Researcher: The target is holo-[acyl-carrier-protein] synthase from Actinomycetota.

Target sequence: MIRGIGVDAVDIERFRTSLGRTPSMRGRLFTEQELADVAEQVDQVRSLAARFAAREAVMKAMGLGLGAFGFHEVWVSRSTSGAPLLHVTGRAAELAVDRGITSWHLSLTHTDLVAIAYVVAE

Starting binder sequence: MSEEEREKIWDMFDNVLENSSVTSDDVLNLLDYLLKVLKENGFKDSKLYKKTKSFKKKYKKWIKEGISEEQFEEAERELGQIAFLFFELDLENQ

Computed backbone of the complex, before any changes:
């Protein structure tokens, strides 16, 4: 049973500009693992924008806003096939359990201009 | 808001969030400047403005009464959340 759906789109060049202004926000927005996962990419910003969109999509899927859980409680890893995997931990996981959510589904895509995250909570 | 206002706000956030020697005056100066800029640029009704104003009131009370370790940790979380909201607003209004 679907408990929620969230979609978010992030303008990649606007995201690049915002991250460039705020070096400290990289570590606040993203886990060390996420930063490591993109470290070898020619253009990390596209991948980070998609991961930011995933957090926003999770918030939307739960009907929640900023402040409900910490930035590092929702994060994205790569499977061995390269597919994105969503992790929901800590307070965010507690809120998900309270809403009857037992599984998360994530899809990421992008153009040259926009990164998109689509999240389904079941 | 102007590029200069954005840069100053981000400089203040970087200082408050990353500097181990941050004082309560540093925090209050950031919150006051942020509220001023948001109000002047038509963001008085935003989630960011409301959250910042509410946190400023709470933080001043904690400082006046003697901030506990738990309240200090909550203040750090609140400041991070405010920075995130400003990041979103900045992202949406470029």
């Amino acid at each position: 049973m679907i408990r929620g759906i969230g979609v978010d789109a992030v303008d990649i060049e606007r995201f690049r500009t915002s991250l460039g202004r705020t070096p400290s926000m990289r570590g606040r927005l993203f886990t060390e693992q996420e930063l490591a996962d993109v470290a070898e990419q020619v253009d990390q910003v596209r991948s980070l924008a998609a991961r930011f969109a995933a957090r926003e999509a999770v918030m939307k899927a739960m009907g929640l806003g900023l402040g409900a859980f910490g930035f590092h409680e929702v994060w994205v890893s790569r499977s061995t096939s390269g597919a994105p995997l969503l992790h929901v931990t800590g307070r965010a996981a507690e809120l998900a359990v309270d809403r009857g959510i037992t599984s998360w589904h994530l899809s990421l895509t992008h153009t040259d201009l926009v990164a998109i995250a689509y999240v389904v909570a079941e | 808001m102007s590029e200069e206002e954005r840069e100053k706000i981000w400089d203040m956030f970087d200082n408050v969030l990353e500097n181990s020697s941050v004082t309560s005056d540093d925090v209050l100066n950031l919150l006051d400047y942020l509220l001023k800029v948001l109000k002047e640029n038509g963001f008085k009704d935003s989630k960011l403005y409301k959250k910042t104003k509410s946190f400023k009131k709470k933080y001043k009370k904690w400082i006046k009464e003697g901030i506990s370790e738990e309240q200090f940790e909550e203040a750090e979380r609140e400041l991070g959340q405010i920075a995130f909201l400003f990041f979103e607003l900045d992202l949406e209004n470029q």

Modeller: All the structures and binding effects here come from computation, not from measurement.

Researcher: The first step is R77I. Binder R77, in helix 4, has no stable contact with the target. What does isoleucine do?

Modeller: Predicted binding is unchanged. I77 finds no partner either, so the starting sequence remains the parent sequence, the best so far, on which each step builds.

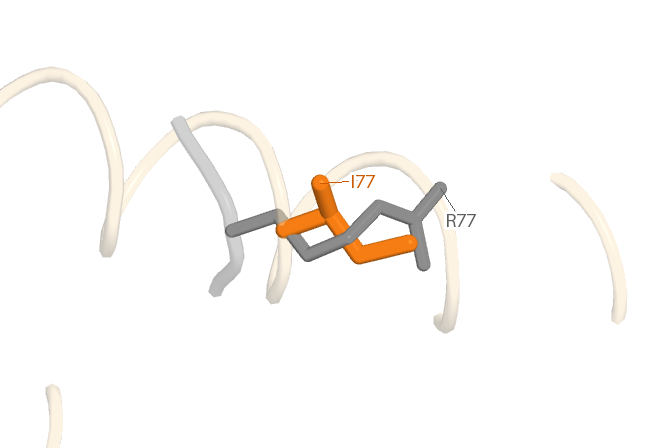
Binder mutation R77I, with no target residue near enough to draw; close-ups show old side chains in gray, new ones in orange and target residues in blue. Throughout, dashed lines are the polar contacts of just the one model drawn; the description keeps to bonds found in a majority of the models.

Researcher: What about D14N+L17F+F87A? In helix 1, binder D14 hydrogen-bonds to target S24, and L17 lies against target R28. In helix 4, F87 contacts target F15, S18, L19, L29 and F52.

Modeller: Together they leave predicted binding unchanged, and the parent sequence stays. N14 loses the hydrogen bond, F17 meets target T22 and R28, and A87 keeps only S18. The binder shifts and makes new contacts with target R28, F71 and H72, which may offset the missing ring.

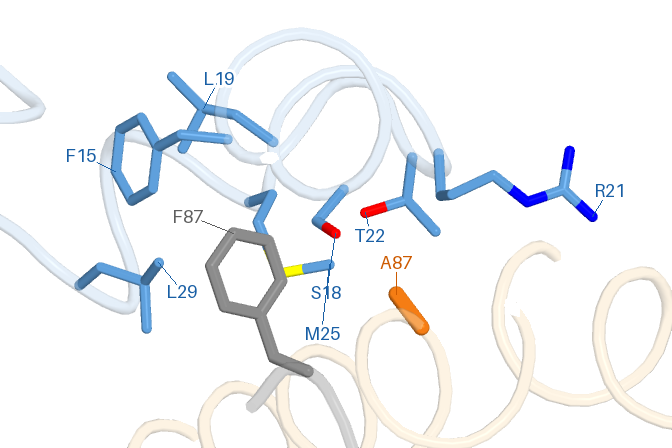
Binder F87A with target F15, S18, L19 and L29.

Researcher: Next is G80I+F84V+L91D, all in helix 4. Binder G80 grazes target F71, F84 sits against target L29, F52, L66 and F71, and L91 against target R14 and F15.

Modeller: Predicted binding is reduced, so they are dropped. I80 only brushes target R28, and V84 no longer reaches F52. D91 hydrogen-bonds to target S18 and the F15 backbone, while binder D90 and Q94 lose hydrogen bonds. Thinner hydrophobic packing is a plausible cause, but no mutation is isolated.

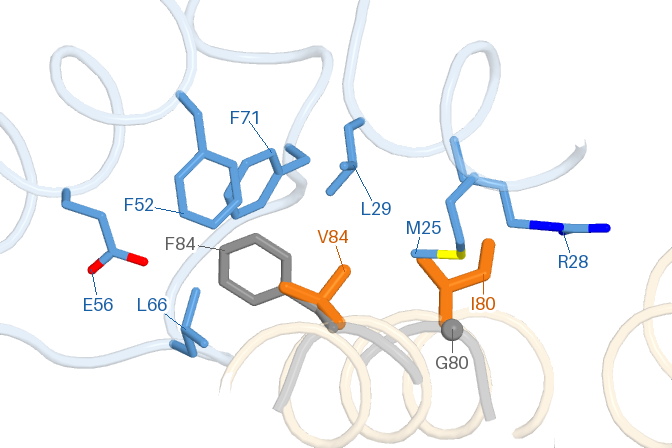
Binder F84V and G80I with target R28, L29, F52, L66 and F71.

Researcher: And E18K+Q81N+L91F? Binder E18 forms a salt bridge with target R28, Q81 rests on target L66 and G67, and L91 on target R14 and F15.

Modeller: This set reduces predicted binding and is not kept. K18 gives up the salt bridge, N81 hydrogen-bonds to the target G67 backbone but leaves L66, and F91 extends to target V10 and D11. The charge reversal near R28 or the bulkier ring could outweigh those gains.

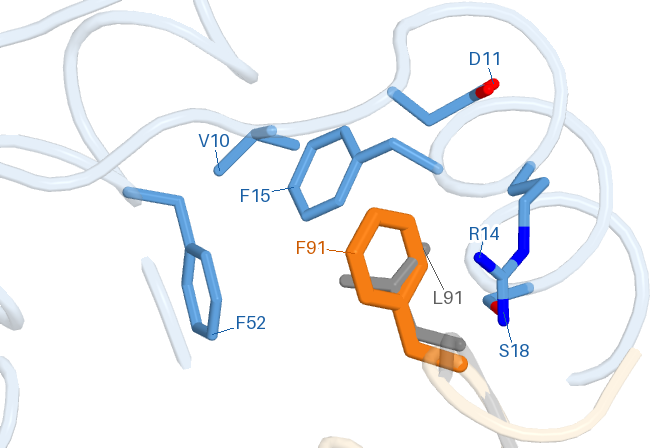
Binder L91F with target V10, D11, R14 and F15.

Researcher: How does E18L+F84W+F87T fare? Binder E18 pairs with target R28, and the two phenylalanines cover the hydrophobic patch around target L29 and F52.

Modeller: Predicted binding is reduced, and the parent sequence stands. The variant has no reliable placement on the target, so its contacts can't be read. Losing a salt bridge while reshaping both aromatic positions may be too much at once.

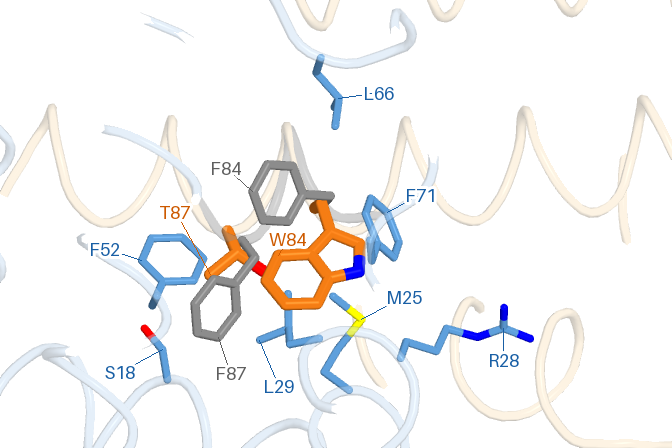
Binder F84W and F87T, laid onto the earlier design's pose, with target S18, L29, F52, L66 and F71.

Researcher: Take L91M alone, where the binder's leucine touches target R14 and F15.

Modeller: Predicted binding is unchanged, so leucine stays. Methionine keeps those contacts and also reaches target V10 and F52. Either flexible hydrophobic side chain seems to suit the site.

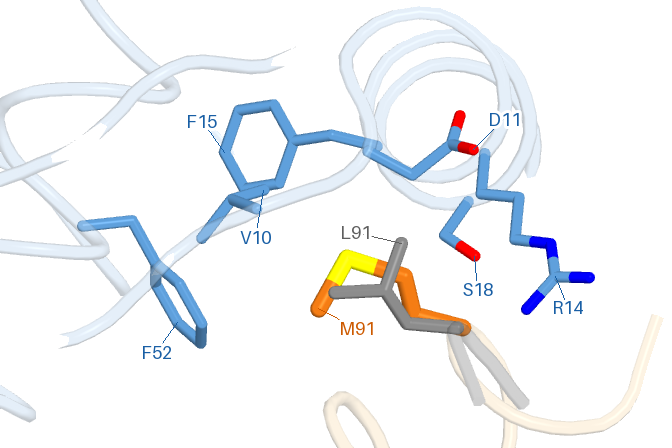
Binder L91M with target V10, R14, F15 and F52.

Researcher: What of E88H? Binder E88, in helix 4, sits close to another negative charge, target E56.

Modeller: It leaves predicted binding unchanged and is not adopted. H88 removes the like-charge pairing and lies against target F52 and L66, but binder Q81 loses contact with target G67. The gains and losses may cancel.

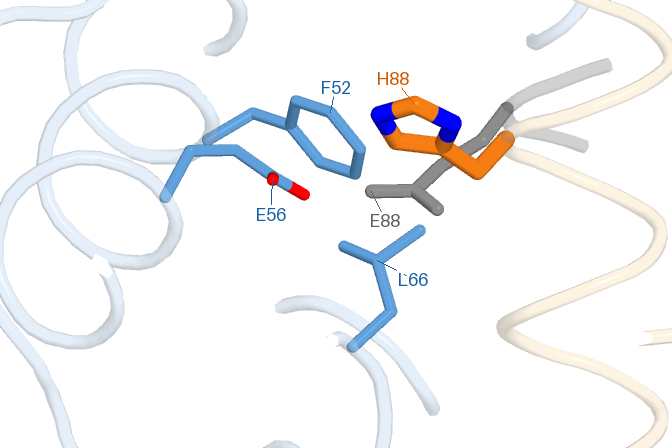
Binder E88H with target F52, E56 and L66.

Researcher: Now L17K. Binder L17 leans on target R28 and hydrogen-bonds to it through the backbone.

Modeller: Again predicted binding is unchanged, with the same parent sequence. K17 hardly meets R28, whose salt bridge passes from binder E18 to D14. Having another acid nearby may let helix 1 absorb the mutation.

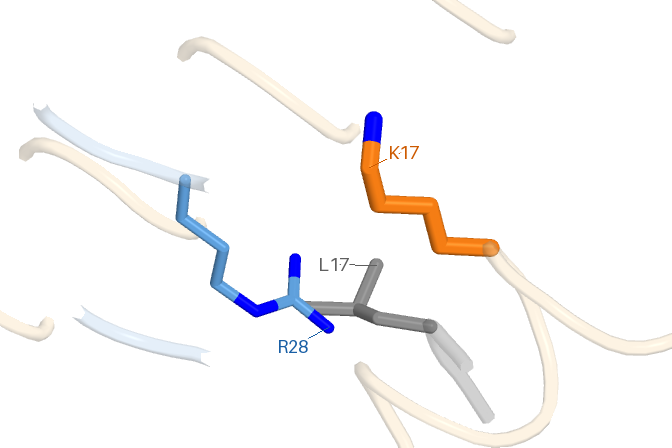
Binder L17K with target R28.

Researcher: Consider F13L+F84W+L91M. Binder F13, in helix 1, has no lasting target contact. F84 touches target L29, F52, L66 and F71, and L91 touches target R14 and F15.

Modeller: Predicted binding is improved, and this becomes the parent sequence. L13 stays off the target, and M91 keeps the leucine's partners. The binder shifts, with W84 lying against target F52, R55, E56, M59, L66, G67 and F71 and hydrogen-bonding to the F69 backbone. Tryptophan offers a broader ring and an NH donor that phenylalanine lacks. That makes it a plausible contributor, but it is not isolated from F13L, and it did not rescue the earlier combination with E18L+F87T.

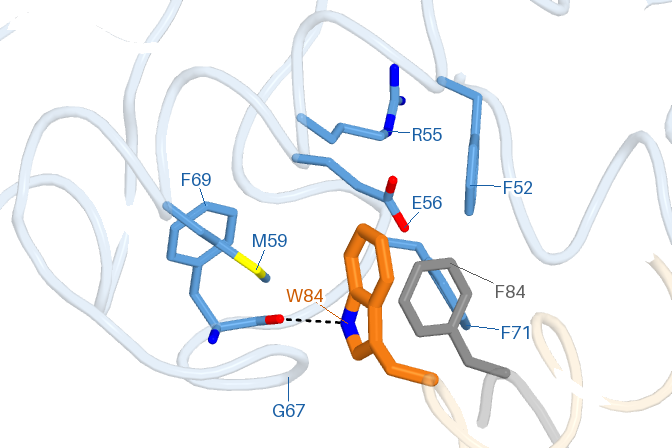
Binder F84W with target F52, R55, E56, M59, G67, F69 and F71.

Researcher: What does M1L do? The binder's first residue makes no regular contact with the target.

Modeller: Predicted binding is unchanged, so methionine stays. L1 is also clear of the interface, and some contacts rearrange elsewhere with no net effect.

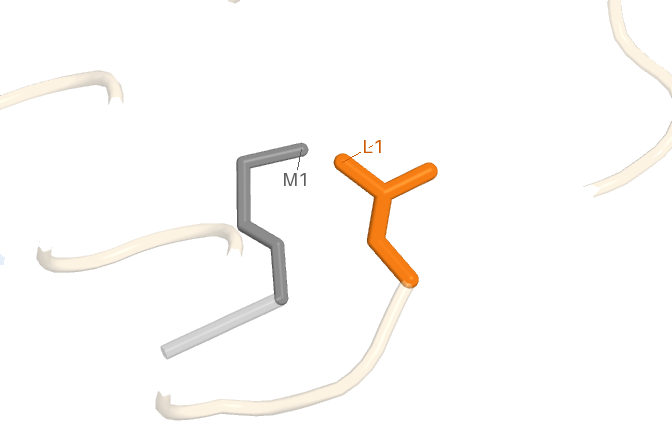
Binder M1L, with no target residue near enough to draw.

Researcher: Then R6H+W10F+F87E. In helix 1, binder R6 lies against the similarly charged target R21, and W10 against target M25, R28 and F71. F87 now touches target F15, S18, M25, L29 and F52.

Modeller: Predicted binding is greatly reduced, and they are discarded. No dependable pose emerges. Putting a carboxylate into a hydrophobic patch is probably costly, although the mutations at 6 and 10 may share the blame.

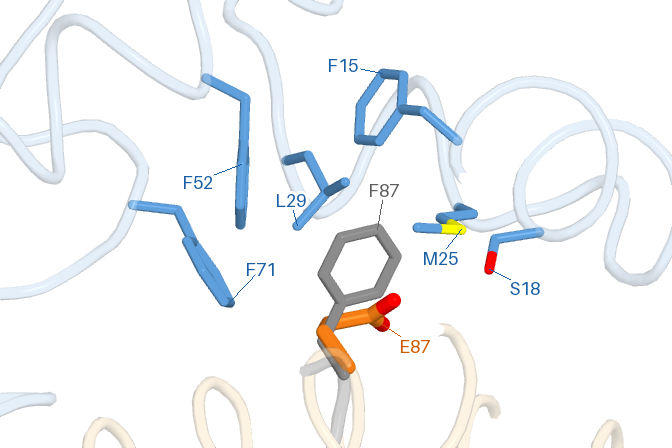
Binder F87E with target F15, M25, L29 and F52.

Researcher: And E7H? Binder E7, in helix 1, only skims target T22, P23, S24 and R28.

Modeller: Light as those contacts are, predicted binding is reduced, so E7 stays. H7 holds no contact with the target. A negative charge near target R28 may help, but the contacts don't fully explain the result.

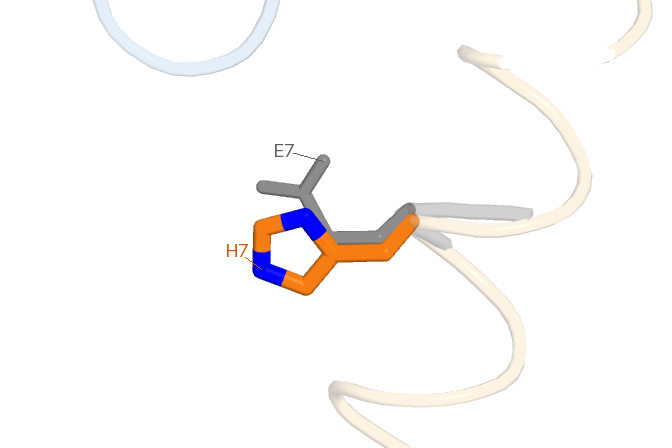
Binder E7H, with the old binder laid onto the new pose and no target residue near enough to draw.

Researcher: What happens with M91Q? Binder M91 rests on target R14 and F15.

Modeller: This mutation alone greatly reduces predicted binding, and methionine is retained. Q91 keeps F15 but loses R14. Glutamine is similar in size, so the likely problem is a polar amide against a nonpolar surface.

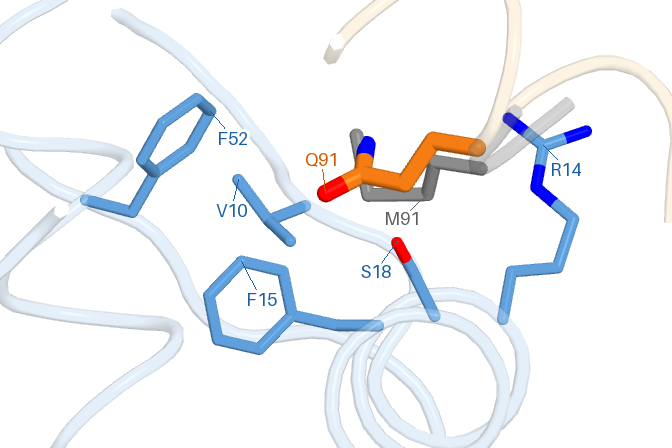
Binder M91Q with target R14, F15 and F52.

Researcher: Next comes R77T+F87Q+E88D. Binder R77 is now near the positive target R91, F87 covers the patch around target F15, L29 and F52, and E88 is near target E56.

Modeller: Predicted binding is greatly reduced, so the parent sequence holds. T77 just grazes the target, and D88 still faces a like charge. Q87 hydrogen-bonds to target S18 but loses F15 and M25. A polar group may suit this patch poorly, even though alanine was tolerated in another combination, but its effect isn't isolated.

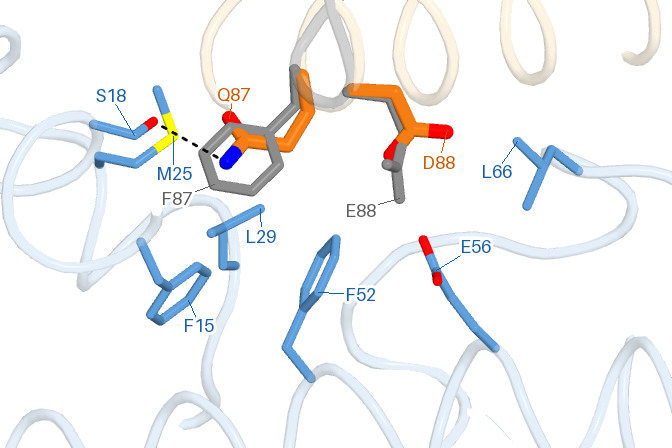
Binder F87Q and E88D with target F15, S18, M25, L29, F52 and E56.

Researcher: What about E88H on this parent sequence, where binder E88 still faces target E56?

Modeller: Predicted binding is unchanged, and E88 remains. H88 hydrogen-bonds to target E56 and touches L66. The chemistry looks better matched, yet it brings no clear gain here.

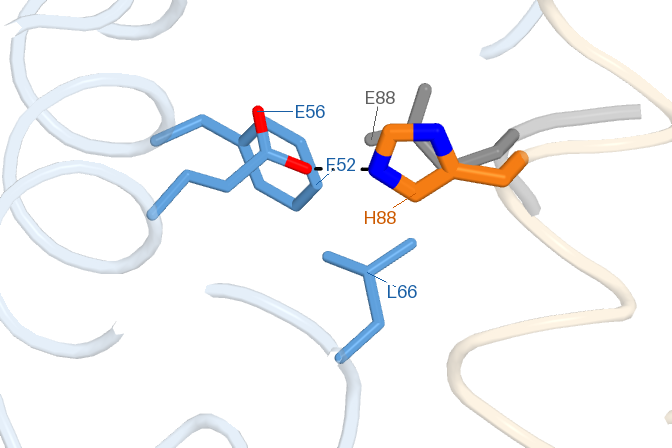
Binder E88H with target F52, E56 and L66.

Researcher: How about L85K? Binder L85, in helix 4, makes only glancing contact with target L66.

Modeller: It improves predicted binding and joins the parent sequence. K85 is just as marginal against L66, so its own contacts don't explain the gain. The new contacts are in helix 1, where binder E3 meets target P23, and E7 meets target T22 and hydrogen-bonds to the S24 backbone. Lysine may also suit a largely exposed position better.

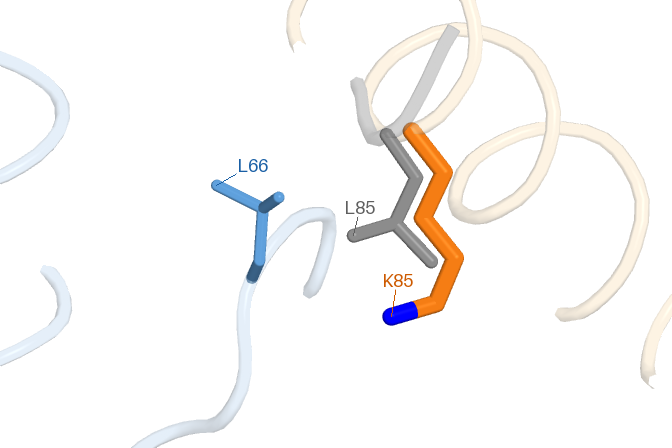
Binder L85K with target L66.

Researcher: Now Q81Y, where the binder's glutamine lies against target G67.

Modeller: Predicted binding is greatly reduced, so Q81 stays. Y81 touches target L66 as well as G67, but binder E88 loses L66, and binder N93 and Q94 lose target R21. The bulky ring may disturb how helix 4 and the tail are seated.

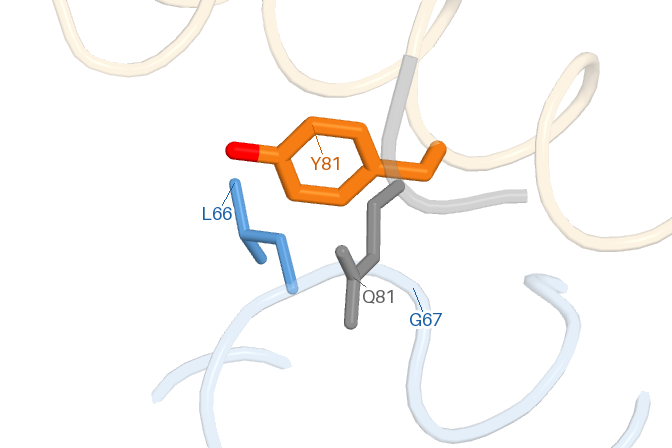
Binder Q81Y with target L66 and G67.

Researcher: And E88H with K85 in place? Binder E88 is near target E56 and touches target L66.

Modeller: This time predicted binding is improved, and H88 enters the parent sequence. It keeps L66 and replaces the likely repulsion from E56 with a hydrogen bond. It made the same contacts before L85K without a gain, so the benefit seems to depend on the surrounding sequence in a way the contacts don't reveal.

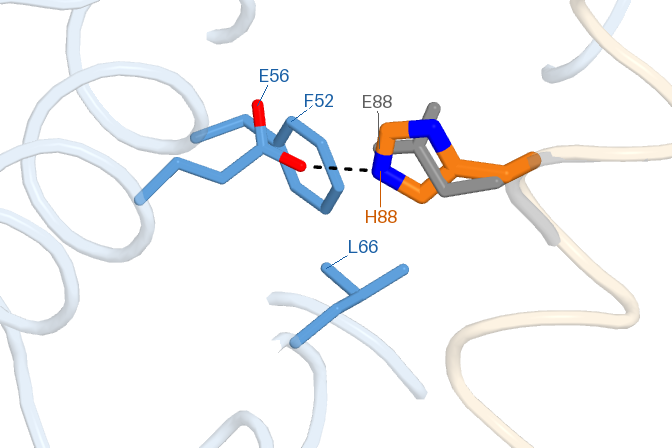
Binder E88H with target F52, E56 and L66.

Researcher: What does N29D+L34I+R77I do? Binder N29 and L34, in helix 2, have no persistent target contacts, and R77 is near target R91.

Modeller: Predicted binding is unchanged, so none is carried forward. D29 and I34 stay off the target. I77 trades the like-charge pairing for packing against target R91, which suggests that the repulsion costs little.

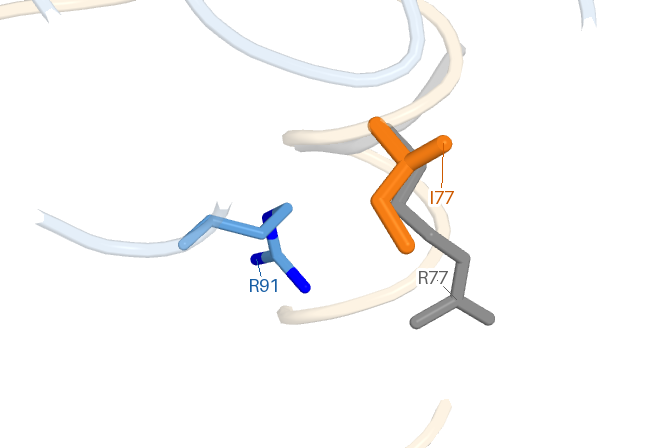
Binder R77I with target R91.

Researcher: Which design is best overall?

Modeller: The one carrying F13L+F84W+L85K+E88H+L91M. Its predicted binding is greatly improved over the start, and its modelled interface is confident.

Final binder sequence: MSEEEREKIWDMLDNVLENSSVTSDDVLNLLDYLLKVLKENGFKDSKLYKKTKSFKKKYKKWIKEGISEEQFEEAERELGQIAWKFFHLDMENQ

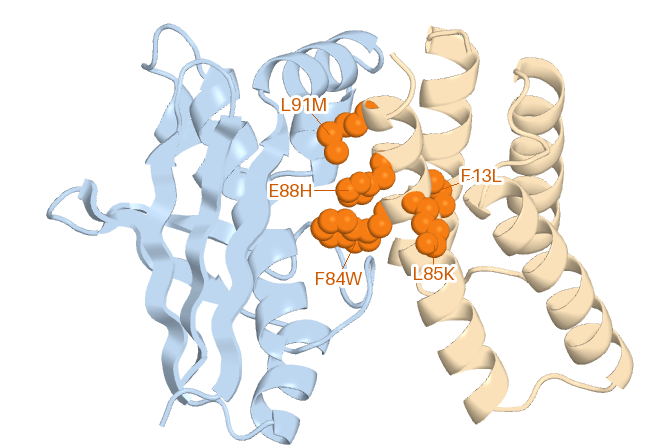
The whole final complex, with the target in pale blue, the binder in pale orange and side chains that differ from the start as orange spheres.

Researcher: So what does this target want from a binder?

Modeller: The predictions favor a hydrophobic face on helix 4. Binder W84 spans target F52, M59, L66 and F71 and hydrogen-bonds to the F69 backbone, while F87 covers target F15, M25, L29 and F52. Binder position 91 favors leucine or methionine against target F15. At binder 88, histidine suits target E56, though it helps only once K85 is present.

Around that core, the predictions favor acids facing the target's arginines, with binder E7, D11 and D14 pairing with target R28, and D90 with target R21. Binder W10 adds packing against target M25, R28 and F71, and Q94 hydrogen-bonds to target S18 and the R14 backbone.

They argue against glutamine at binder 91, tyrosine at 81 and histidine at 7, each of which reduces predicted binding alone. Polar or charged residues at binder 87 also look unfavorable, though that evidence comes only from combinations.